The site on intraflagellar transport protein 81 homolog, from Eucestoda, posed a problem of mixed chemistry. Aromatic and aliphatic side chains lay among charged ones, so a binder had to cover greasy surface without stranding a charge. The candidate was a 70-residue helical minibinder. Every structure and binding effect described here was computed, not measured.

Target sequence: MSETIKYITEKLTSAPFNRNFNFITFDGLEPSLLLQIVSDVLGELDSKVLHKVDIREEAPEQTTMRMLEVLRMLRYKVPTDADALYARLLTGDKFLIYPILEWLLKNFEENKKRAYLARFLVKVQVPAEFLQDTEIAKLYSEVNIYP

Starting binder sequence: SKLKLSPEDEYVIKIFALAALVAKKQGMFLTKEDVKEFLEEPIKDFAEENGISEKEAEEIFDKELDKYFN

In silico complex, binder last:
Amino acid sequence: MSETIKYITEKLTSAPFNRNFNFITFDGLEPSLLLQIVSDVLGELDSKVLHKVDIREEAPEQTTMRMLEVLRMLRYKVPTDADALYARLLTGDKFLIYPILEWLLKNFEENKKRAYLARFLVKVQVPAEFLQDTEIAKLYSEVNIYP
Amino acid sequence: SKLKLSPEDEYVIKIFALAALVAKKQGMFLTKEDVKEFLEEPIKDFAEENGISEKEAEEIFDKELDKYFN
């Protein structure tokens, strides 16, 4: 846990976050402020989805659902069942959140690419009659094998 | 000095070529300029992700699109 907090504060002090935290000030954050940091990190990954959200101006349930949607899009491996995940995230449980932040920051550049690809992974709906077109059929098969 | 495309980059280019072809079959485009407008935001996002100019990204997309649009 202490190595996790040190890693998080080091990364949050750097660009693009430029925060001024040490171990004590970060570990003492109130749950709502900790959740704002999660929202800010997620917003840097996908500026068109979570960009510049002040979570104090929305319902906590709405904030939690948005965070879960992004984590699911990034394919974060959930260590607990969905109801427990929702409840712990809603309340700002730091023992859930610190591993999430560490994962997000350790994989920040890969997560940016994953978030970008997810915007472009909207499956193109191709009517069956169009699959008889040779060019469409070939291109459809090339993209359909990519997860 | 040209961008070396990753498999993910090639997937992005091909999925949008497919989207454009389907849209064409549905009667959405009259001109090649219409296709470029349809893809303007994806091309801009592709340039940002890969650290290249929008002109360079447009050229990359045009190379794939030229297979299907004259």

Substitutions were made in the binder, each design built on and compared with the running best, initially the starting sequence.

Bearing Y to R at position 11, the binder was predicted to bind less strongly. The tyrosine, on the first helix, had rested against target V143 and Y146. The arginine design had no reliable placement, leaving no new contacts to explain the loss.

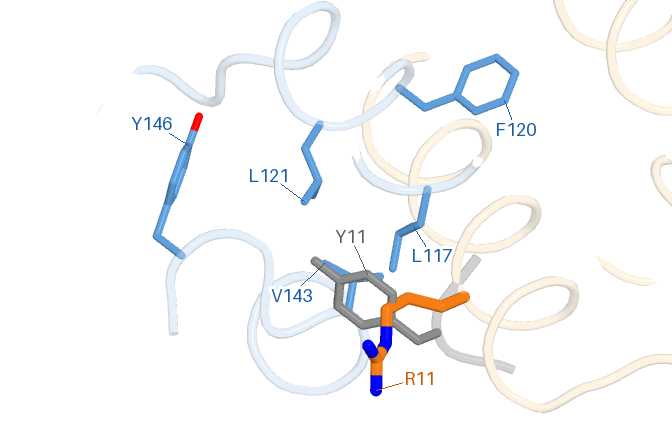
Y to R at position 11 near target V143 and Y146, with the old side chain gray, the new one orange and target residues blue. Here and below, any dashes link polar atoms that lie close in one sampled model; the text follows the consensus of the predictions, so the two can differ.

Upon F to L at position 16, D to Y at 45 and E to F at 49, the modelled complex formed about as readily. L16 still met target F120, and F49 still met target Y116. On the second helix, Y45 gave up a salt bridge to target R119 but lay against R119 and F120, perhaps an even trade. The starting sequence stayed.

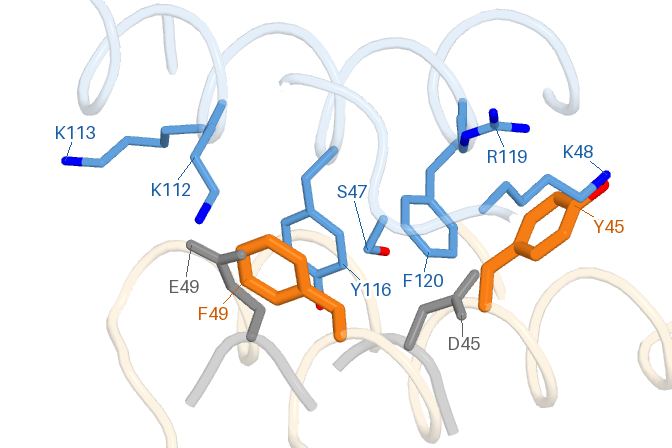
D to Y at position 45 and E to F at 49, near target Y116, R119 and F120.

In our computational screen, L to Y at position 18 was predicted to weaken binding. The leucine had nestled among target V124, V126, L139 and Y140. No dependable pose emerged for tyrosine, whose larger, hydroxyl-tipped ring may have fitted this hydrophobic cluster poorly.

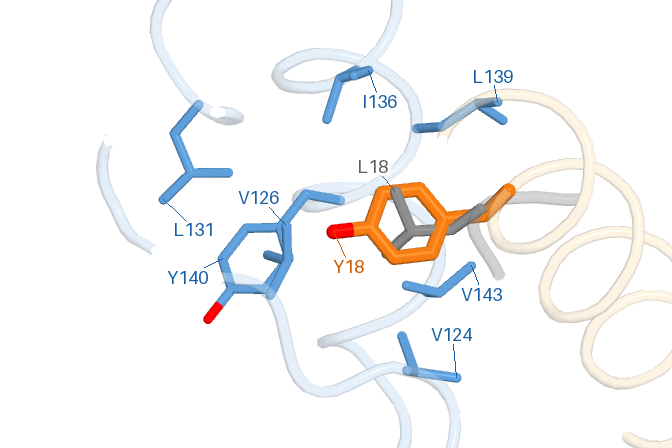
L to Y at position 18, among target V124, V126, L139 and Y140.

Per the model, binding after A to K at position 19 moved downward. The alanine had only grazed target V124, and the lysine design could not be placed with confidence. There may have been little room for a long, charged side chain.

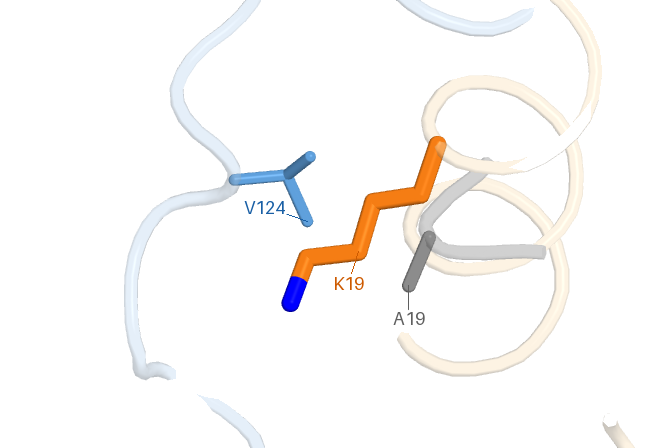
A to K at position 19 beside target V124, with the variant laid onto the earlier pose.

The modelled interface after E to D at position 8, A to V at 17 and K to Q at 25 was plausibly less stable, and its geometry uncertain. E8 had contacted target L117, A17 had brushed L139, and K25 had lain against F130 and I136 while pairing with D133. Glutamine could not keep that salt bridge, but no substitution could be blamed alone.

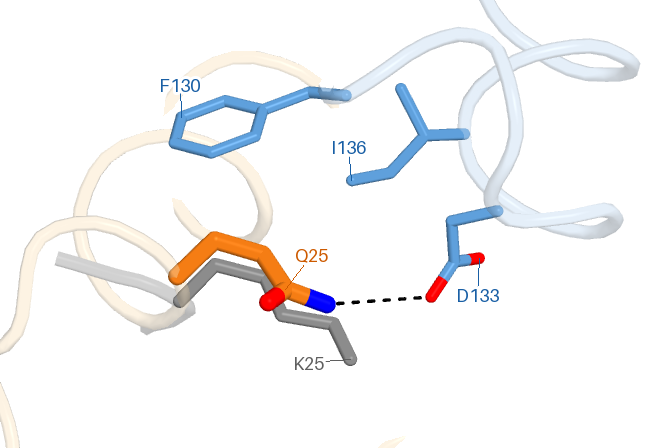
K to Q at position 25, near target F130, D133 and I136.

Bearing K to L at position 14, the binder was predicted to bind far more strongly. The lysine had contacted target L139 and formed a salt bridge with E142, whereas leucine packed against E142 and V143. The binder also shifted: its F16 moved from target F120 to L117, its I15 gained F120, and its P7 hydrogen-bonded to target Y146. A branched nonpolar side chain apparently allowed a seating worth more than the ion pair. This became the running best.

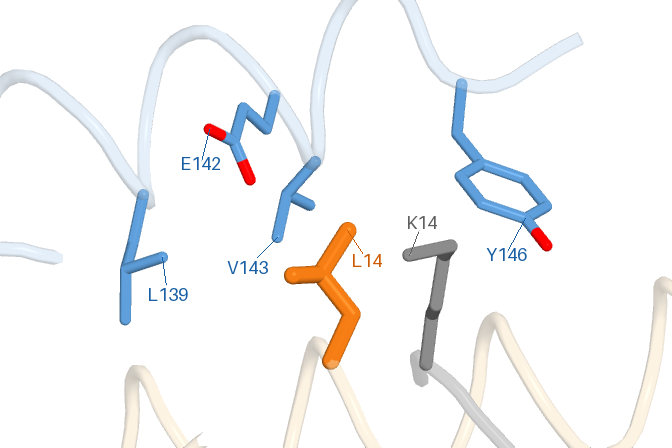
K to L at position 14 near target L139, E142 and V143, with the old binder laid onto the new pose.

Upon I to T at position 15, the complex was predicted to form about as readily. Isoleucine had touched target F120, V124 and V143, while threonine touched F120 and L121. The position evidently tolerated a smaller, more polar branched residue, but isoleucine was retained.

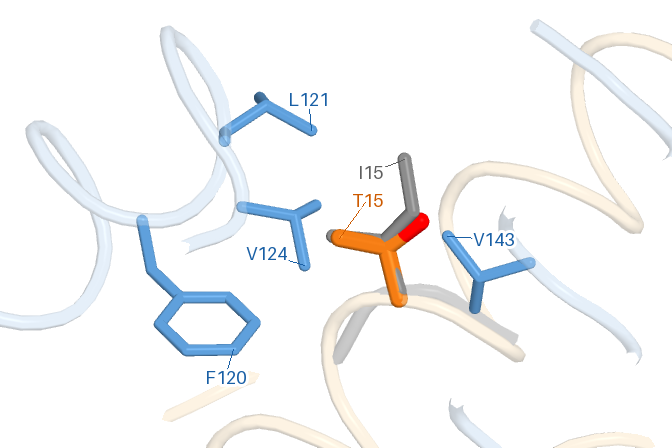
I to T at position 15, near target F120, L121, V124 and V143.

In our screen, L to M at position 14, F to H at 16 and D to E at 34 were together predicted to weaken binding greatly. M14 met target L139 in place of E142 and V143. H16 kept target L117 and L121, though with a more polar ring, and E34 kept a salt bridge to target K113. Poorer hydrophobic packing was one possible cause.

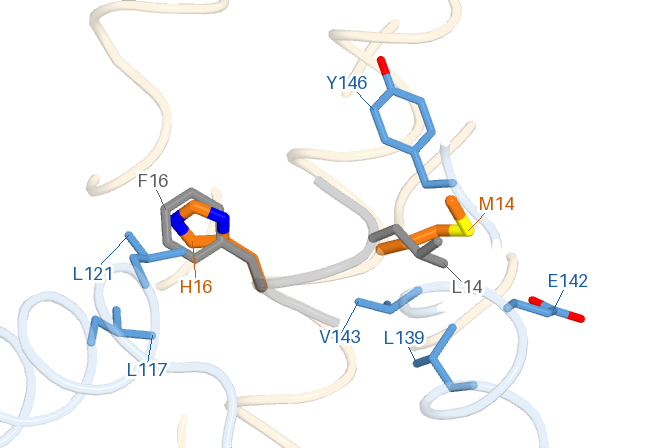
L to M at position 14 and F to H at 16, near target L117, L121, L139 and V143.

Per the model, binding after A to G at position 23 fell sharply. The alanine had packed against target Y116 and hydrogen-bonded to it through the backbone. Glycine held no lasting contact, and the binder moved. Losing the methyl group probably cost both a close fit and some helix rigidity.

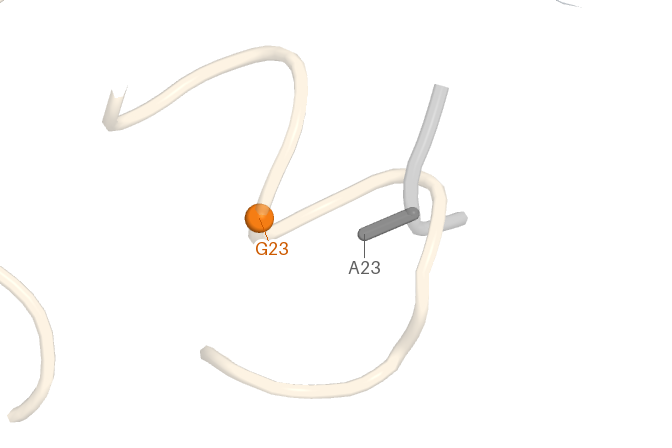
A to G at position 23, with the old binder laid onto the new pose and no target residue near enough to draw.

The computed interface after E to V at position 10, M to L at 28 and D to Q at 34 was plausibly much less stable. E10 had skimmed target Y146, the loop residue M28 had covered K112, K113 and Y116, and D34 had paired with K113. Glutamine removed that charge, but without a trustworthy pose the cause stayed open.

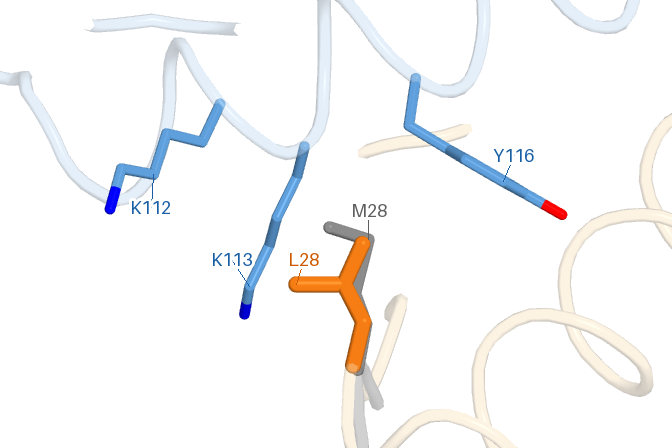
M to L at position 28, near target K112, K113 and Y116.

Bearing L to I at position 21, M to L at 28 and D to L at 34, the binder was predicted to bind far less strongly. I21 lost target L139, and L28 lost target K112. L34 lay against target K113, R114 and L117 but could form no salt bridge. The binder's A23 also lost its hydrogen bond to Y116, so the damage may have been shared.

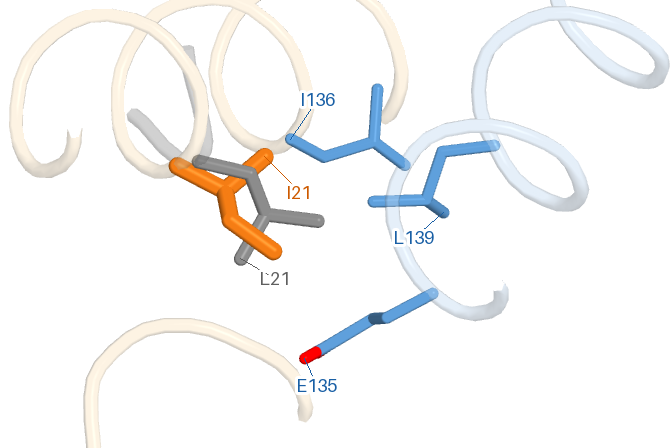
L to I at position 21, near target E135, I136 and L139.

Upon F to Q at position 38, the modelled complex formed far less readily. The ring, on the second helix, had covered target R114, L117, A118 and L121. Glutamine kept L117 and hydrogen-bonded to the R114 backbone, while the binder's D34 and E37 came close to the like-charged target E110. In this background, lost packing and added repulsion may have outweighed the new bond.

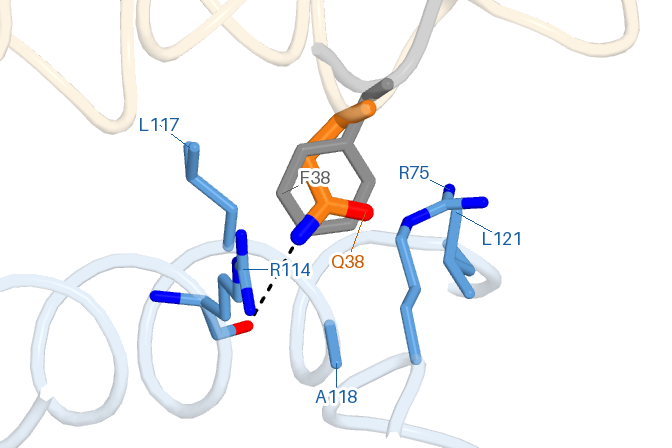
F to Q at position 38, near target R114, L117, A118 and L121.

In our screen, P to G at position 7, A to E at 19 and L to H at 21 were predicted to weaken binding severely, leaving no convincing pose. P7 had hydrogen-bonded to target Y146, A19 had sat against Y116 and F120, and L21 against E135, I136 and L139. Like lysine earlier, glutamate may have been too large and charged for position 19, though it was not tested alone.

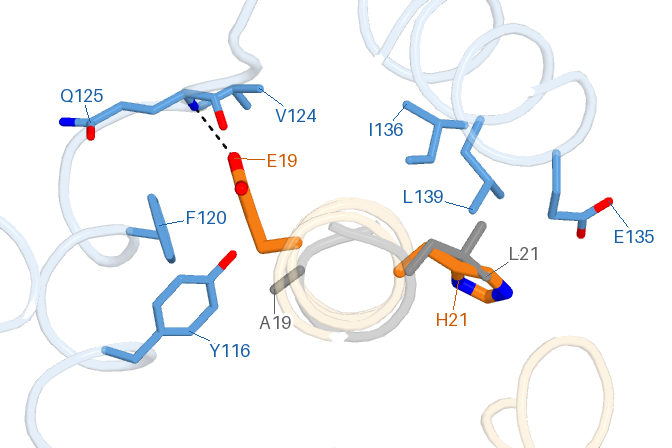
A to E at position 19 and L to H at 21, near target Y116, F120, I136 and L139.

Per the model, binding after Q to E at position 26, L to F at 30 and D to P at 34 dropped steeply. E26 still met target F130. However, L30 had packed on target K113, Y116 and L117, and D34 had paired with K113, and neither replacement held a contact in the shifted pose. A bulkier loop residue or a proline in the helix could each have unseated this region.

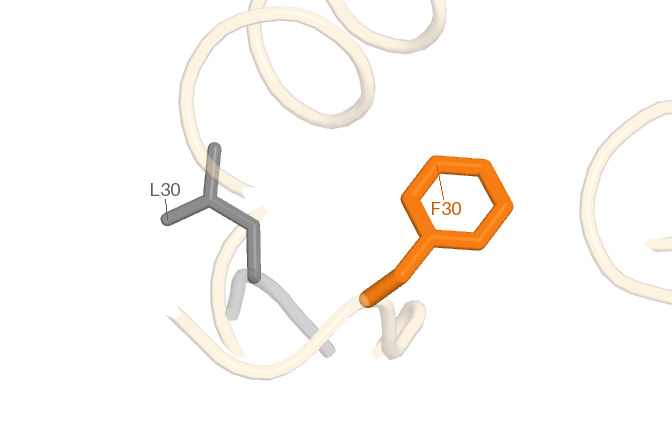
L to F at position 30, with the old binder laid onto the new pose and no target residue near enough to draw.

The predicted interface after Y to R at position 11, F to Q at 38 and E to D at 41 was plausibly more stable. R11 preserved tyrosine's hydrogen bond to the target V143 backbone and its packing on Y146, while Q38 touched only target L117. D41 formed a salt bridge with target R75, where glutamate had found no steady partner. Two of these substitutions had fared poorly alone, the arginine in the starting sequence. The new ion pair may have compensated, but no design isolated it. All three were carried into the running best.

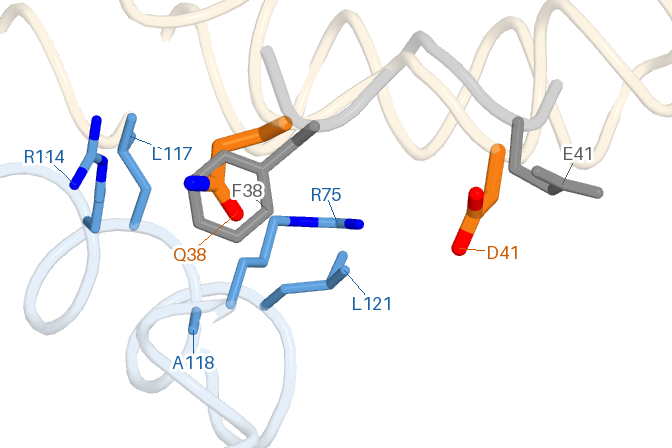
F to Q at position 38 and E to D at 41, near target R75, R114 and L117.

Bearing F to L at position 16, the binder was predicted to bind with about the same strength. Leucine kept target L121 and lost L117, which the binder's V35 picked up. An aromatic ring seemed dispensable here, although the running best kept it.

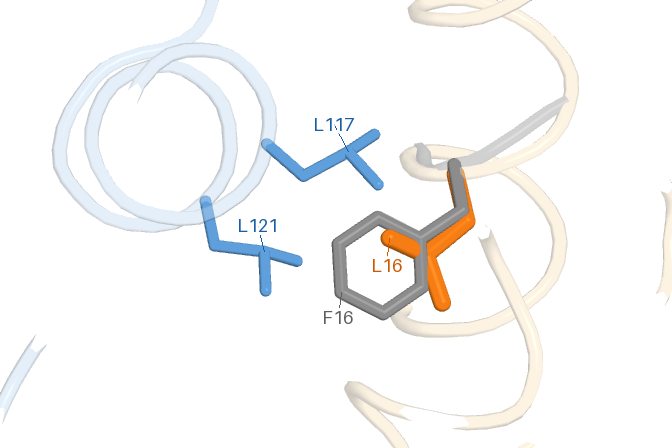
F to L at position 16, near target L117 and L121.

Upon D to L at position 34, the complex was predicted to form far less readily. Aspartate had paired with target K113 despite lying near E110. Leucine made no sustained contact, and the pose shifted, breaking contacts as distant as that between the binder's R11 and target Y146. This suggested that the salt bridge helped hold the binder in register.

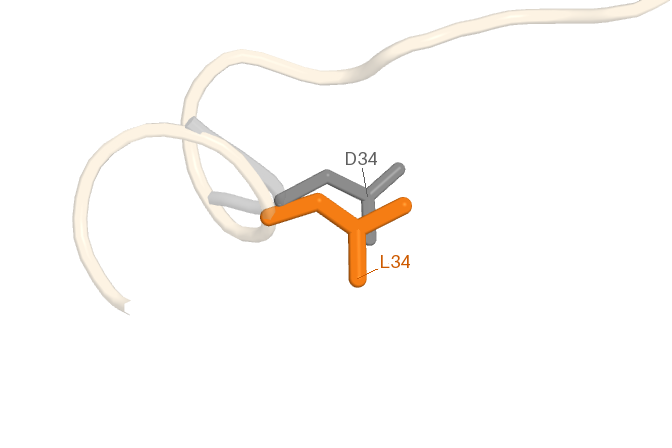
D to L at position 34, with the old binder laid onto the new pose and no target residue near enough to draw.

The best design overall carried Y to R at position 11, K to L at 14, F to Q at 38 and E to D at 41. It was predicted to bind far better than the start, with a confidently modelled interface.

Final binder sequence: SKLKLSPEDERVILIFALAALVAKKQGMFLTKEDVKEQLEDPIKDFAEENGISEKEAEEIFDKELDKYFN

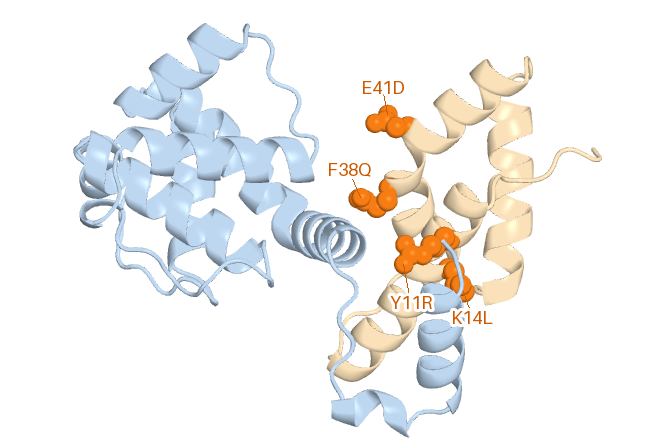
The final complex, with the target pale blue, the binder pale orange and side chains differing from the start as orange spheres.

The predictions favored a largely nonpolar first helix, with leucine at binder position 14 against target E142 and V143, and leucine at 18 in the cluster around target V126, L139 and Y140. L21 and V22 extended that face to target I136. Small alanines suited positions 19 and 23 beside target Y116, while position 15 accepted threonine and 16 accepted leucine.

Around this core, the favored design kept the binder's M28 and L30 against target K113 and Y116, and paired charges: binder K25 with target D133, D34 with K113, E37 with R114 and D41 with R75. Support was clearest for aspartate at 34, since every design replacing it fared far worse, even the one with glutamate, although only leucine was tested alone. The predictions argued against tyrosine at 18, long charged residues at 19 and glycine at 23, and favored arginine at 11 and glutamine at 38 only in combination with L14 and D41.